Changing a minibinder against a Rieske domain

The starting design is a helical minibinder of 94 residues, modelled against a Rieske domain-containing protein from Flavobacteriaceae.

Target: MKKNIFFIAFIFTLLGCGSDESFDNNPYLATPSFKYAINLELPKYANINNPGSAIYVNEPYVGISGVFVYNYGGGSFTAWEAACPNHIPDNDCRRMDLSSPIVTCPCDDYKYDLLTGGALADQEDDKKYYPLQAYHVRYSASTNVITISN

Starting binder: MEEFLEILKKAEDGNFSEEQLEKIKKEYEEQGEDLTFKSFSRFIESLIEEFPDEKNTRALNEILVLFYDYKEEENPDGEDFDIEEFKEFYFKSR

This is the structural model for those sequences.
Amino acid sequence: MKKNIFFIAFIFTLLGCGSDESFDNNPYLATPSFKYAINLELPKYANINNPGSAIYVNEPYVGISGVFVYNYGGGSFTAWEAACPNHIPDNDCRRMDLSSPIVTCPCDDYKYDLLTGGALADQEDDKKYYPLQAYHVRYSASTNVITISN
Amino acid sequence: MEEFLEILKKAEDGNFSEEQLEKIKKEYEEQGEDLTFKSFSRFIESLIEEFPDEKNTRALNEILVLFYDYKEEENPDGEDFDIEEFKEFYFKSR
């Protein structure tokens, strides 16, 4: 019964390290305000109609460098900032390359998963990194329209 | 069409005035299409593709966002719509 004292000390040690969880502010990316409508009945958006597919919304007022919209299936979509979350965007490294379900930063070759927004890079990447910046997304079945916003 | 393009260039802060919306309505009606949610939304999308100026496309996209909200909130079962009713919704919502 006296050996259980050490296990109690372990629990309190973990509480001391609890400050590691995120302040979810990304220091590299602004948080732009926008709204944009994606009418899925239009030919220009046909590439997002199947689960597992994605499109790139490239409008100067939408996101920082545009937005990737991913079809999760079942009427569920996710929306992610196209700028790399681990660099300040610039002319040489302004947006990631899309090959659904993966996006790749062209400057450091980091890869991210559009399902979760987390890095899905190779196993040799020990570096901590921010995930993709998420935007709000709503699908309306009555109009067959996706609205993305921040 | 040329006077209509001048309307698009005068959108302020992503918004159209009542007079500007009336001219958009007239241009749409001149195409001879039925006033359906599908045909009107496609008309606005075609303007965005044809005239890719940032201020114009931002203002036209605001019409689309509010038009789809109008459909869902005020006329969920209809295929047709009353453009005067939409104009009222637009100004109430912005």

The binder lays its fourth helix across the target's strands. Its Val65 rests on target Lys35, Tyr36 and Ala37, its Tyr68 reaches Ala37, Asn39 and Val145, and its Asp69 and Glu72 pair with Arg138. The third helix approaches target Leu42 and Lys44. All structures and binding effects here are computed from modelled interfaces, not measured. Each variant is compared with the parent sequence, the best design so far.

1. Problem: What does E54Q + Y68M + E72R do? Solution: The variant is predicted to bind far more weakly and has no reliable pose. Methionine cannot replace Tyr68's hydrogen bond to target Asn39, and Arg72 brings positive charge toward target Arg138. Either could matter, as could disturbing Glu54's contact with target Pro60.

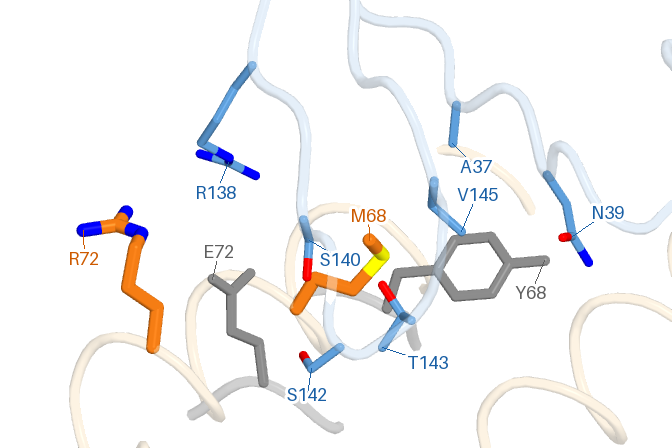
Y68M and E72R near target Asn39, Arg138 and Val145, with old side chains gray, new ones orange and target residues blue. Each close-up shows one of several predicted models, with close polar atoms joined by dashes; only those that persist from model to model count as bonds in the text.

2. Problem: How does R58L + V65Q fare? Solution: Predicted affinity is much lower, and the placement is uncertain. In the parent, Arg58 lies against target Tyr61 and Val65 covers target Lys35 through Ala37. A longer, polar glutamine may suit that patch poorly, though its effect is not separated from Leu58's.

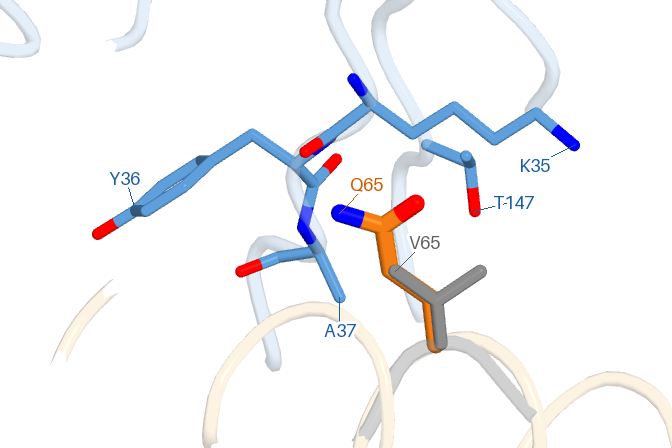
V65Q overlaid on the parent's pose, beside target Lys35, Tyr36 and Ala37.

3. Problem: What happens with T57G, in the fourth helix? Solution: Predicted binding is improved. Thr57 pressed against target Tyr61, which glycine only grazes. Binder Glu54 now meets Tyr61, Glu62 meets Lys35 and Leu64 meets Ala37, while Glu45 loses its contacts and Glu72 its salt bridge. Removing the side chain may let the helix settle differently. This becomes the parent sequence.

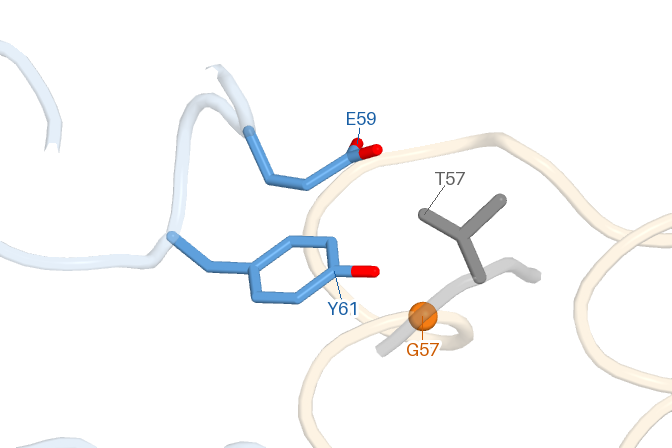
T57G beside target Glu59 and Tyr61.

4. Problem: What follows from L64I + F81I? Solution: The pair is expected to enhance affinity. Ile64 touches target Ala37 less than leucine did, and loop position 81 makes no lasting contact either way. Binder Phe37 replaces Tyr68 against target Thr143, Glu54 leaves target Pro60, and Glu72 regains target Arg138. The benefit may be indirect, and both changes are kept.

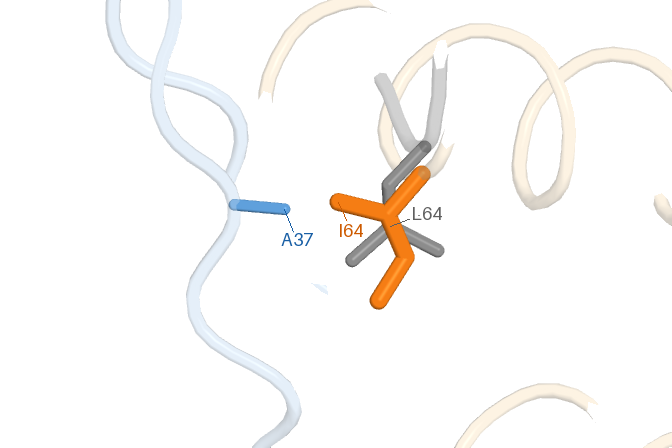
L64I beside target Ala37.

5. Problem: Where does F37S + V65A + D69E lead? Solution: The calculation strongly disfavors it and finds no dependable pose. Binder Phe37 covered target Thr143, and Val65 sat on the strands, so shrinking both probably removes useful packing. Glu69 keeps the charge that paired with target Arg138, but lengthens its reach.

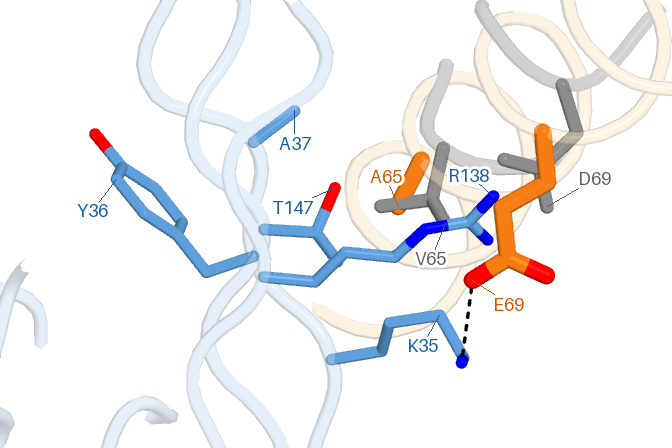
V65A and D69E near target Lys35, Ala37, Arg138 and Thr147.

6. Problem: What does E45I do in the third helix? Solution: Predicted binding is greatly reduced. Isoleucine lies against target Leu42, as the parent's glutamate does, and binder Asn61 and Tyr68 add packing on target Tyr61 and Thr143, respectively. These contacts do not explain the drop.

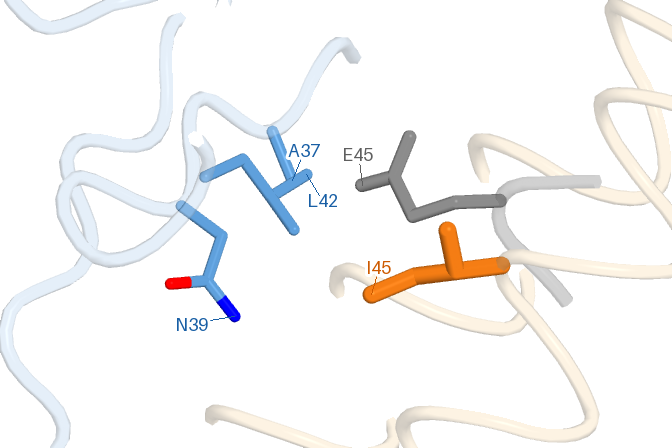
E45I near target Asn39 and Leu42.

7. Problem: How does E45D + E72K compare? Solution: Much weaker binding is predicted, without a trustworthy pose. Glu72 paired with target Arg138 and hydrogen-bonded to target Ser140, so a lysine there plausibly meets repulsion. The shorter Asp45 may also fall short of target Leu42.

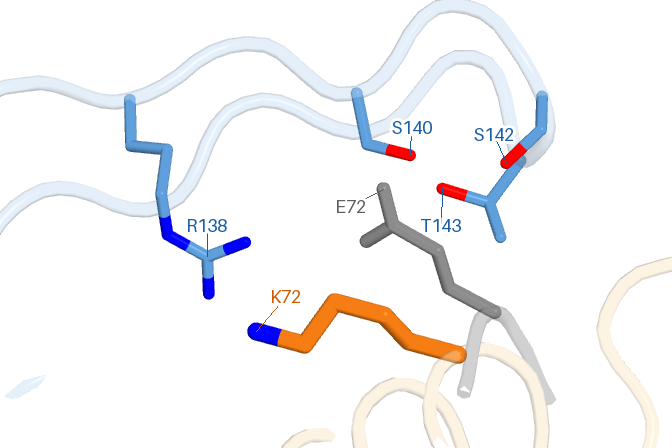
E72K near target Arg138 and Ser140.

8. Problem: What comes of E45L + R58F + N61Y? Solution: Predicted affinity falls steeply, and the binder's position is unresolved. The parent's Arg58 hydrogen-bonds to the backbone of target Ser33, and its Asn61 to target Tyr61. Phenylalanine cannot make the first bond, and tyrosine may crowd the second site. Leu45 also alters the side chain facing target Leu42.

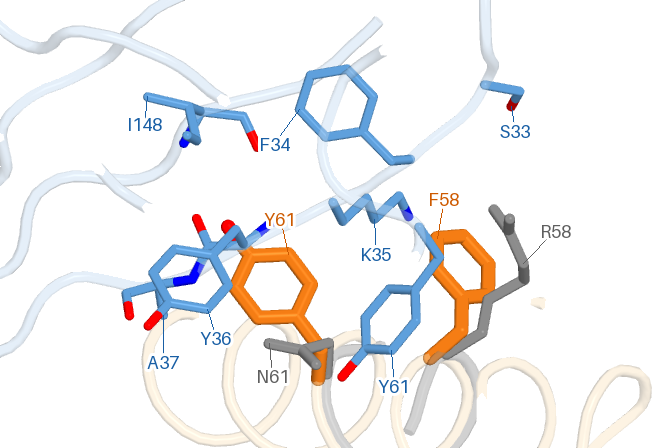
N61Y and R58F overlaid on the parent's pose, near target Ser33, Tyr36 and Tyr61.

9. Problem: What is the effect of E49W + P52K? Solution: This variant is predicted to bind much more weakly, with no settled pose. Tryptophan cannot keep Glu49's salt bridge to target Lys44, a possible cause. Binder Pro52, in a loop, only brushed target Pro60 and Tyr61.

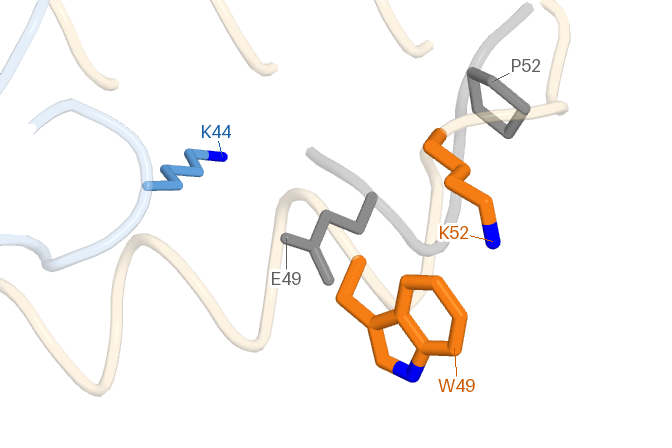
P52K and E49W with target Lys44.

10. Problem: And E54P + Y68L? Solution: The pair is expected to reduce affinity sharply, and its placement is unreliable. Leucine lacks the ring and hydroxyl that Tyr68 presented to target Ala37, Asn39 and Val145. Proline may also constrain the loop where Glu54 met target Tyr61.

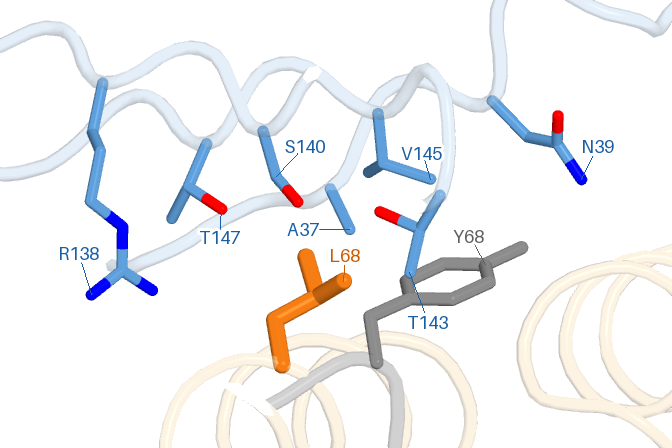
Y68L among target Ala37, Asn39 and Val145.

11. Problem: What does K38P do alone? Solution: Predicted affinity is far lower. Neither side chain holds a contact with the target, and binder Glu62 gains a salt bridge to target Lys35. Contacts offer no explanation. Proline can distort a helix, but any such effect may depend on the surrounding sequence.

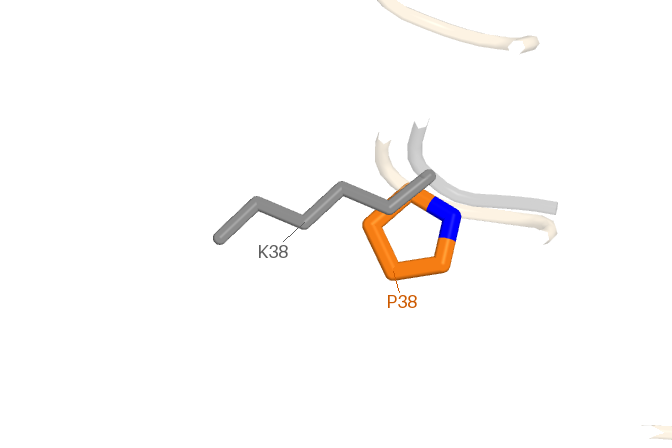
K38P, with no target residue near enough to draw.

12. Problem: How does I48Y + N61Q + E72L turn out? Solution: It is heavily disfavored by the calculation, with no credible pose. Leu72 can form neither of Glu72's polar links, to target Arg138 and Ser140. Larger residues also replace binder Ile48 and Asn61, both beside target Tyr61, so crowding is another possibility.

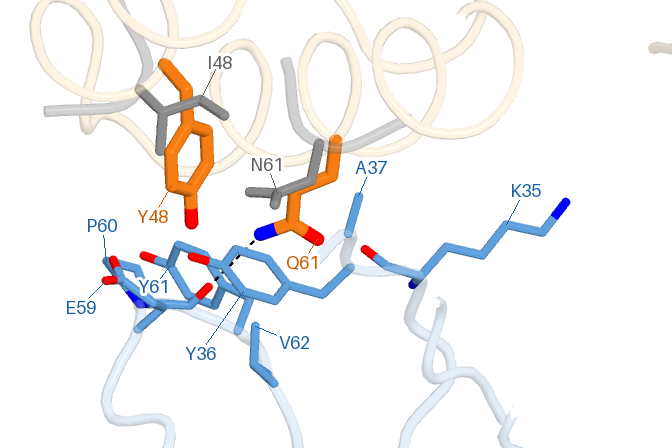
N61Q and I48Y near target Tyr36, Pro60 and Tyr61.

13. Problem: What about E49W + E72P? Solution: Predicted binding is sharply reduced, leaving the pose in doubt. The binder gives up the acids that paired with target Lys44 and Arg138, and proline may disturb the fourth helix as well.

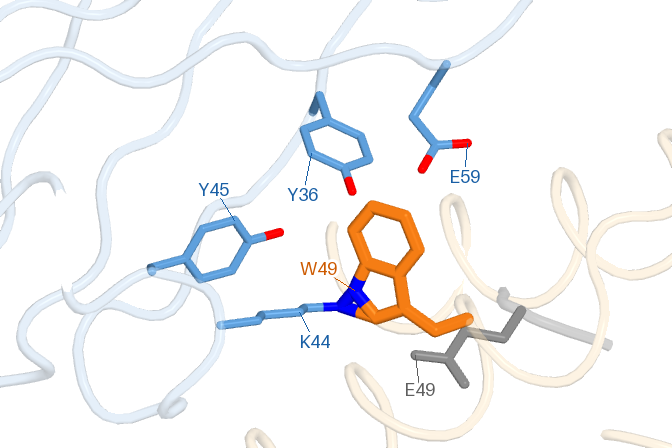
E49W near target Lys44 and Tyr45.

14. Problem: What results from S41D + D53F + E54V? Solution: Far weaker binding is expected, and no clear pose emerges. Binder Ser41 skimmed target Asn39, while Asp53 skimmed target Tyr61 and Glu54 leaned on it. Two hydrophobic residues may reshape that loop, but the changes cannot be judged separately.

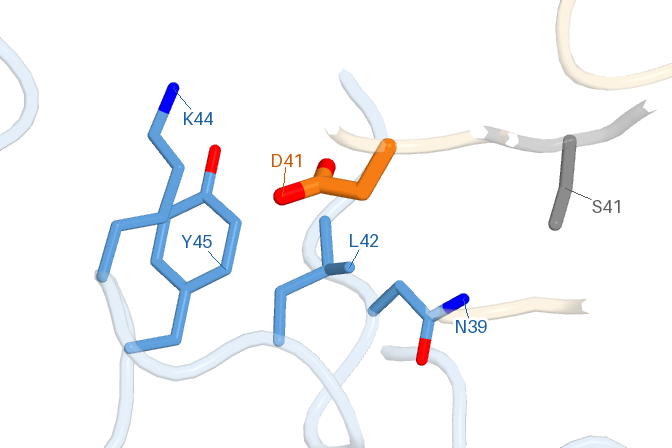
S41D overlaid on the parent's pose, near target Asn39, Leu42 and Lys44.

15. Problem: How does R42K + G57P behave? Solution: Predicted affinity is much lower. Binder position 42 holds no stable contact with either residue, and Pro57 loses glycine's light touch on target Tyr61. So small a loss explains little, though proline's rigid ring might shift the fourth helix.

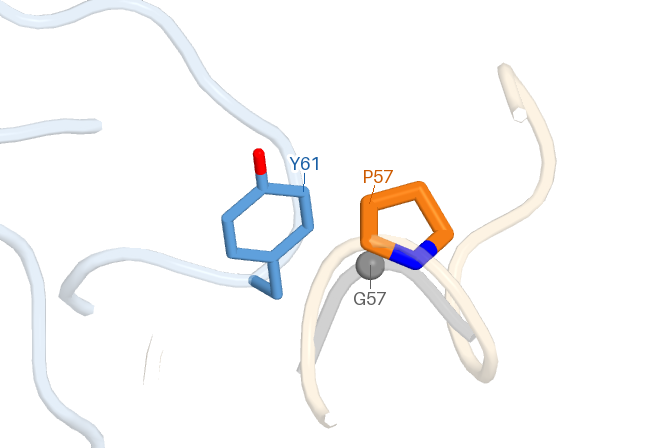
G57P beside target Tyr61.

16. Problem: What does E45A + I48M bring? Solution: Predicted binding is essentially unchanged. Ala45 only grazes target Leu42, and Met48 brushes target Tyr36 and Tyr61. Binder Asn61 shifts its hydrogen bond from target Tyr61 to the Lys35 backbone and gains packing, as does Glu54, while Arg58 loses target Ser33 and Val65 loses target Ala37. Gains and losses may cancel, and the parent sequence stays.

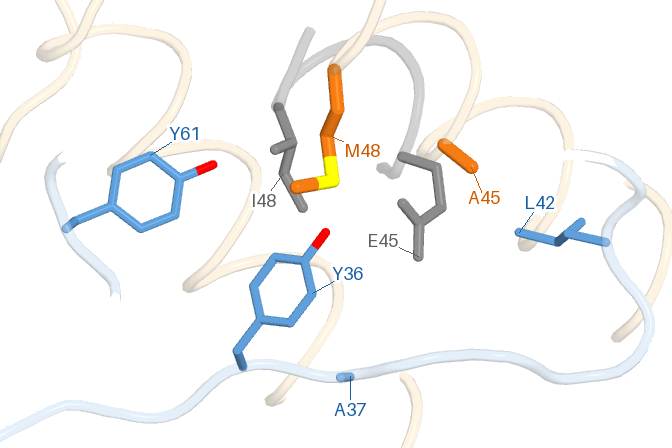
E45A and I48M near target Tyr36, Leu42 and Tyr61.

17. Problem: What happens with K38P + P52K + L66N? Solution: The variant is predicted to bind far more tightly, and all three changes are kept. Pro38 stays off the target, Lys52 brushes target Glu59 and Pro60, and Asn66 newly grazes target Lys35. Binder Asn61 loses its hydrogen bond to target Tyr61. Lys52 may benefit from the nearby acid, but such light contacts hardly explain the gain. K38P was disfavored alone and P52K alongside E49W, so context seems to matter. L66N is never tested alone.

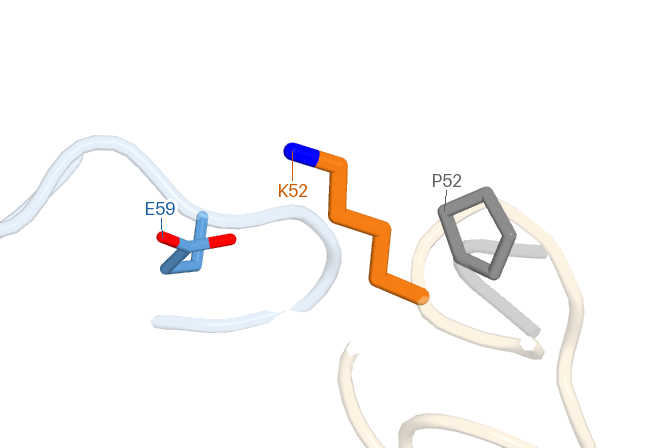
P52K beside target Glu59.

The best design carries K38P + P52K + T57G + L64I + L66N + F81I. Its modelled interface is confident, and its predicted binding is far stronger than the starting design's.

Final binder: MEEFLEILKKAEDGNFSEEQLEKIKKEYEEQGEDLTFPSFSRFIESLIEEFKDEKNGRALNEIIVNFYDYKEEENPDGEDIDIEEFKEFYFKSR

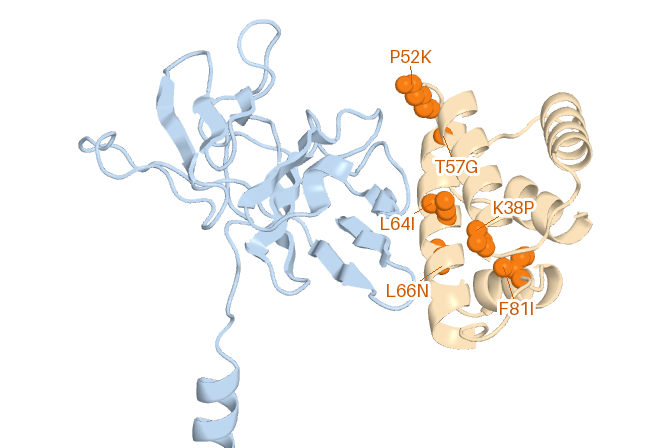
The final complex, with the target pale blue, the binder pale orange and changed side chains as orange spheres.

The predictions favor a helix across the target's strands, with compact, hydrophobic Val65 on target Lys35, Tyr36, Ala37 and Thr147. Next to it, aromatic Tyr68 covers target Ala37 and Val145 and hydrogen-bonds to Asn39. Acids at binder positions 69 and 72 complement target Arg138, with Glu72 also reaching Ser140. Around this core, binder Arg58 meets target Ser33 and Tyr61, Asn61 meets Tyr36, Glu45 meets Leu42, and Phe37 and Lys71 meet Thr143. Glycine is preferred to threonine at binder position 57.

The calculations argue against isoleucine at binder position 45, although alanine is tolerated alongside Met48. They also disfavor variants that remove the acid at 49 or 72, replace Val65 or Tyr68, or enlarge Asn61, though each of these carries other changes too. The favored designs keep the core side chains and vary their surroundings, where a change is best judged together with the rest of the sequence.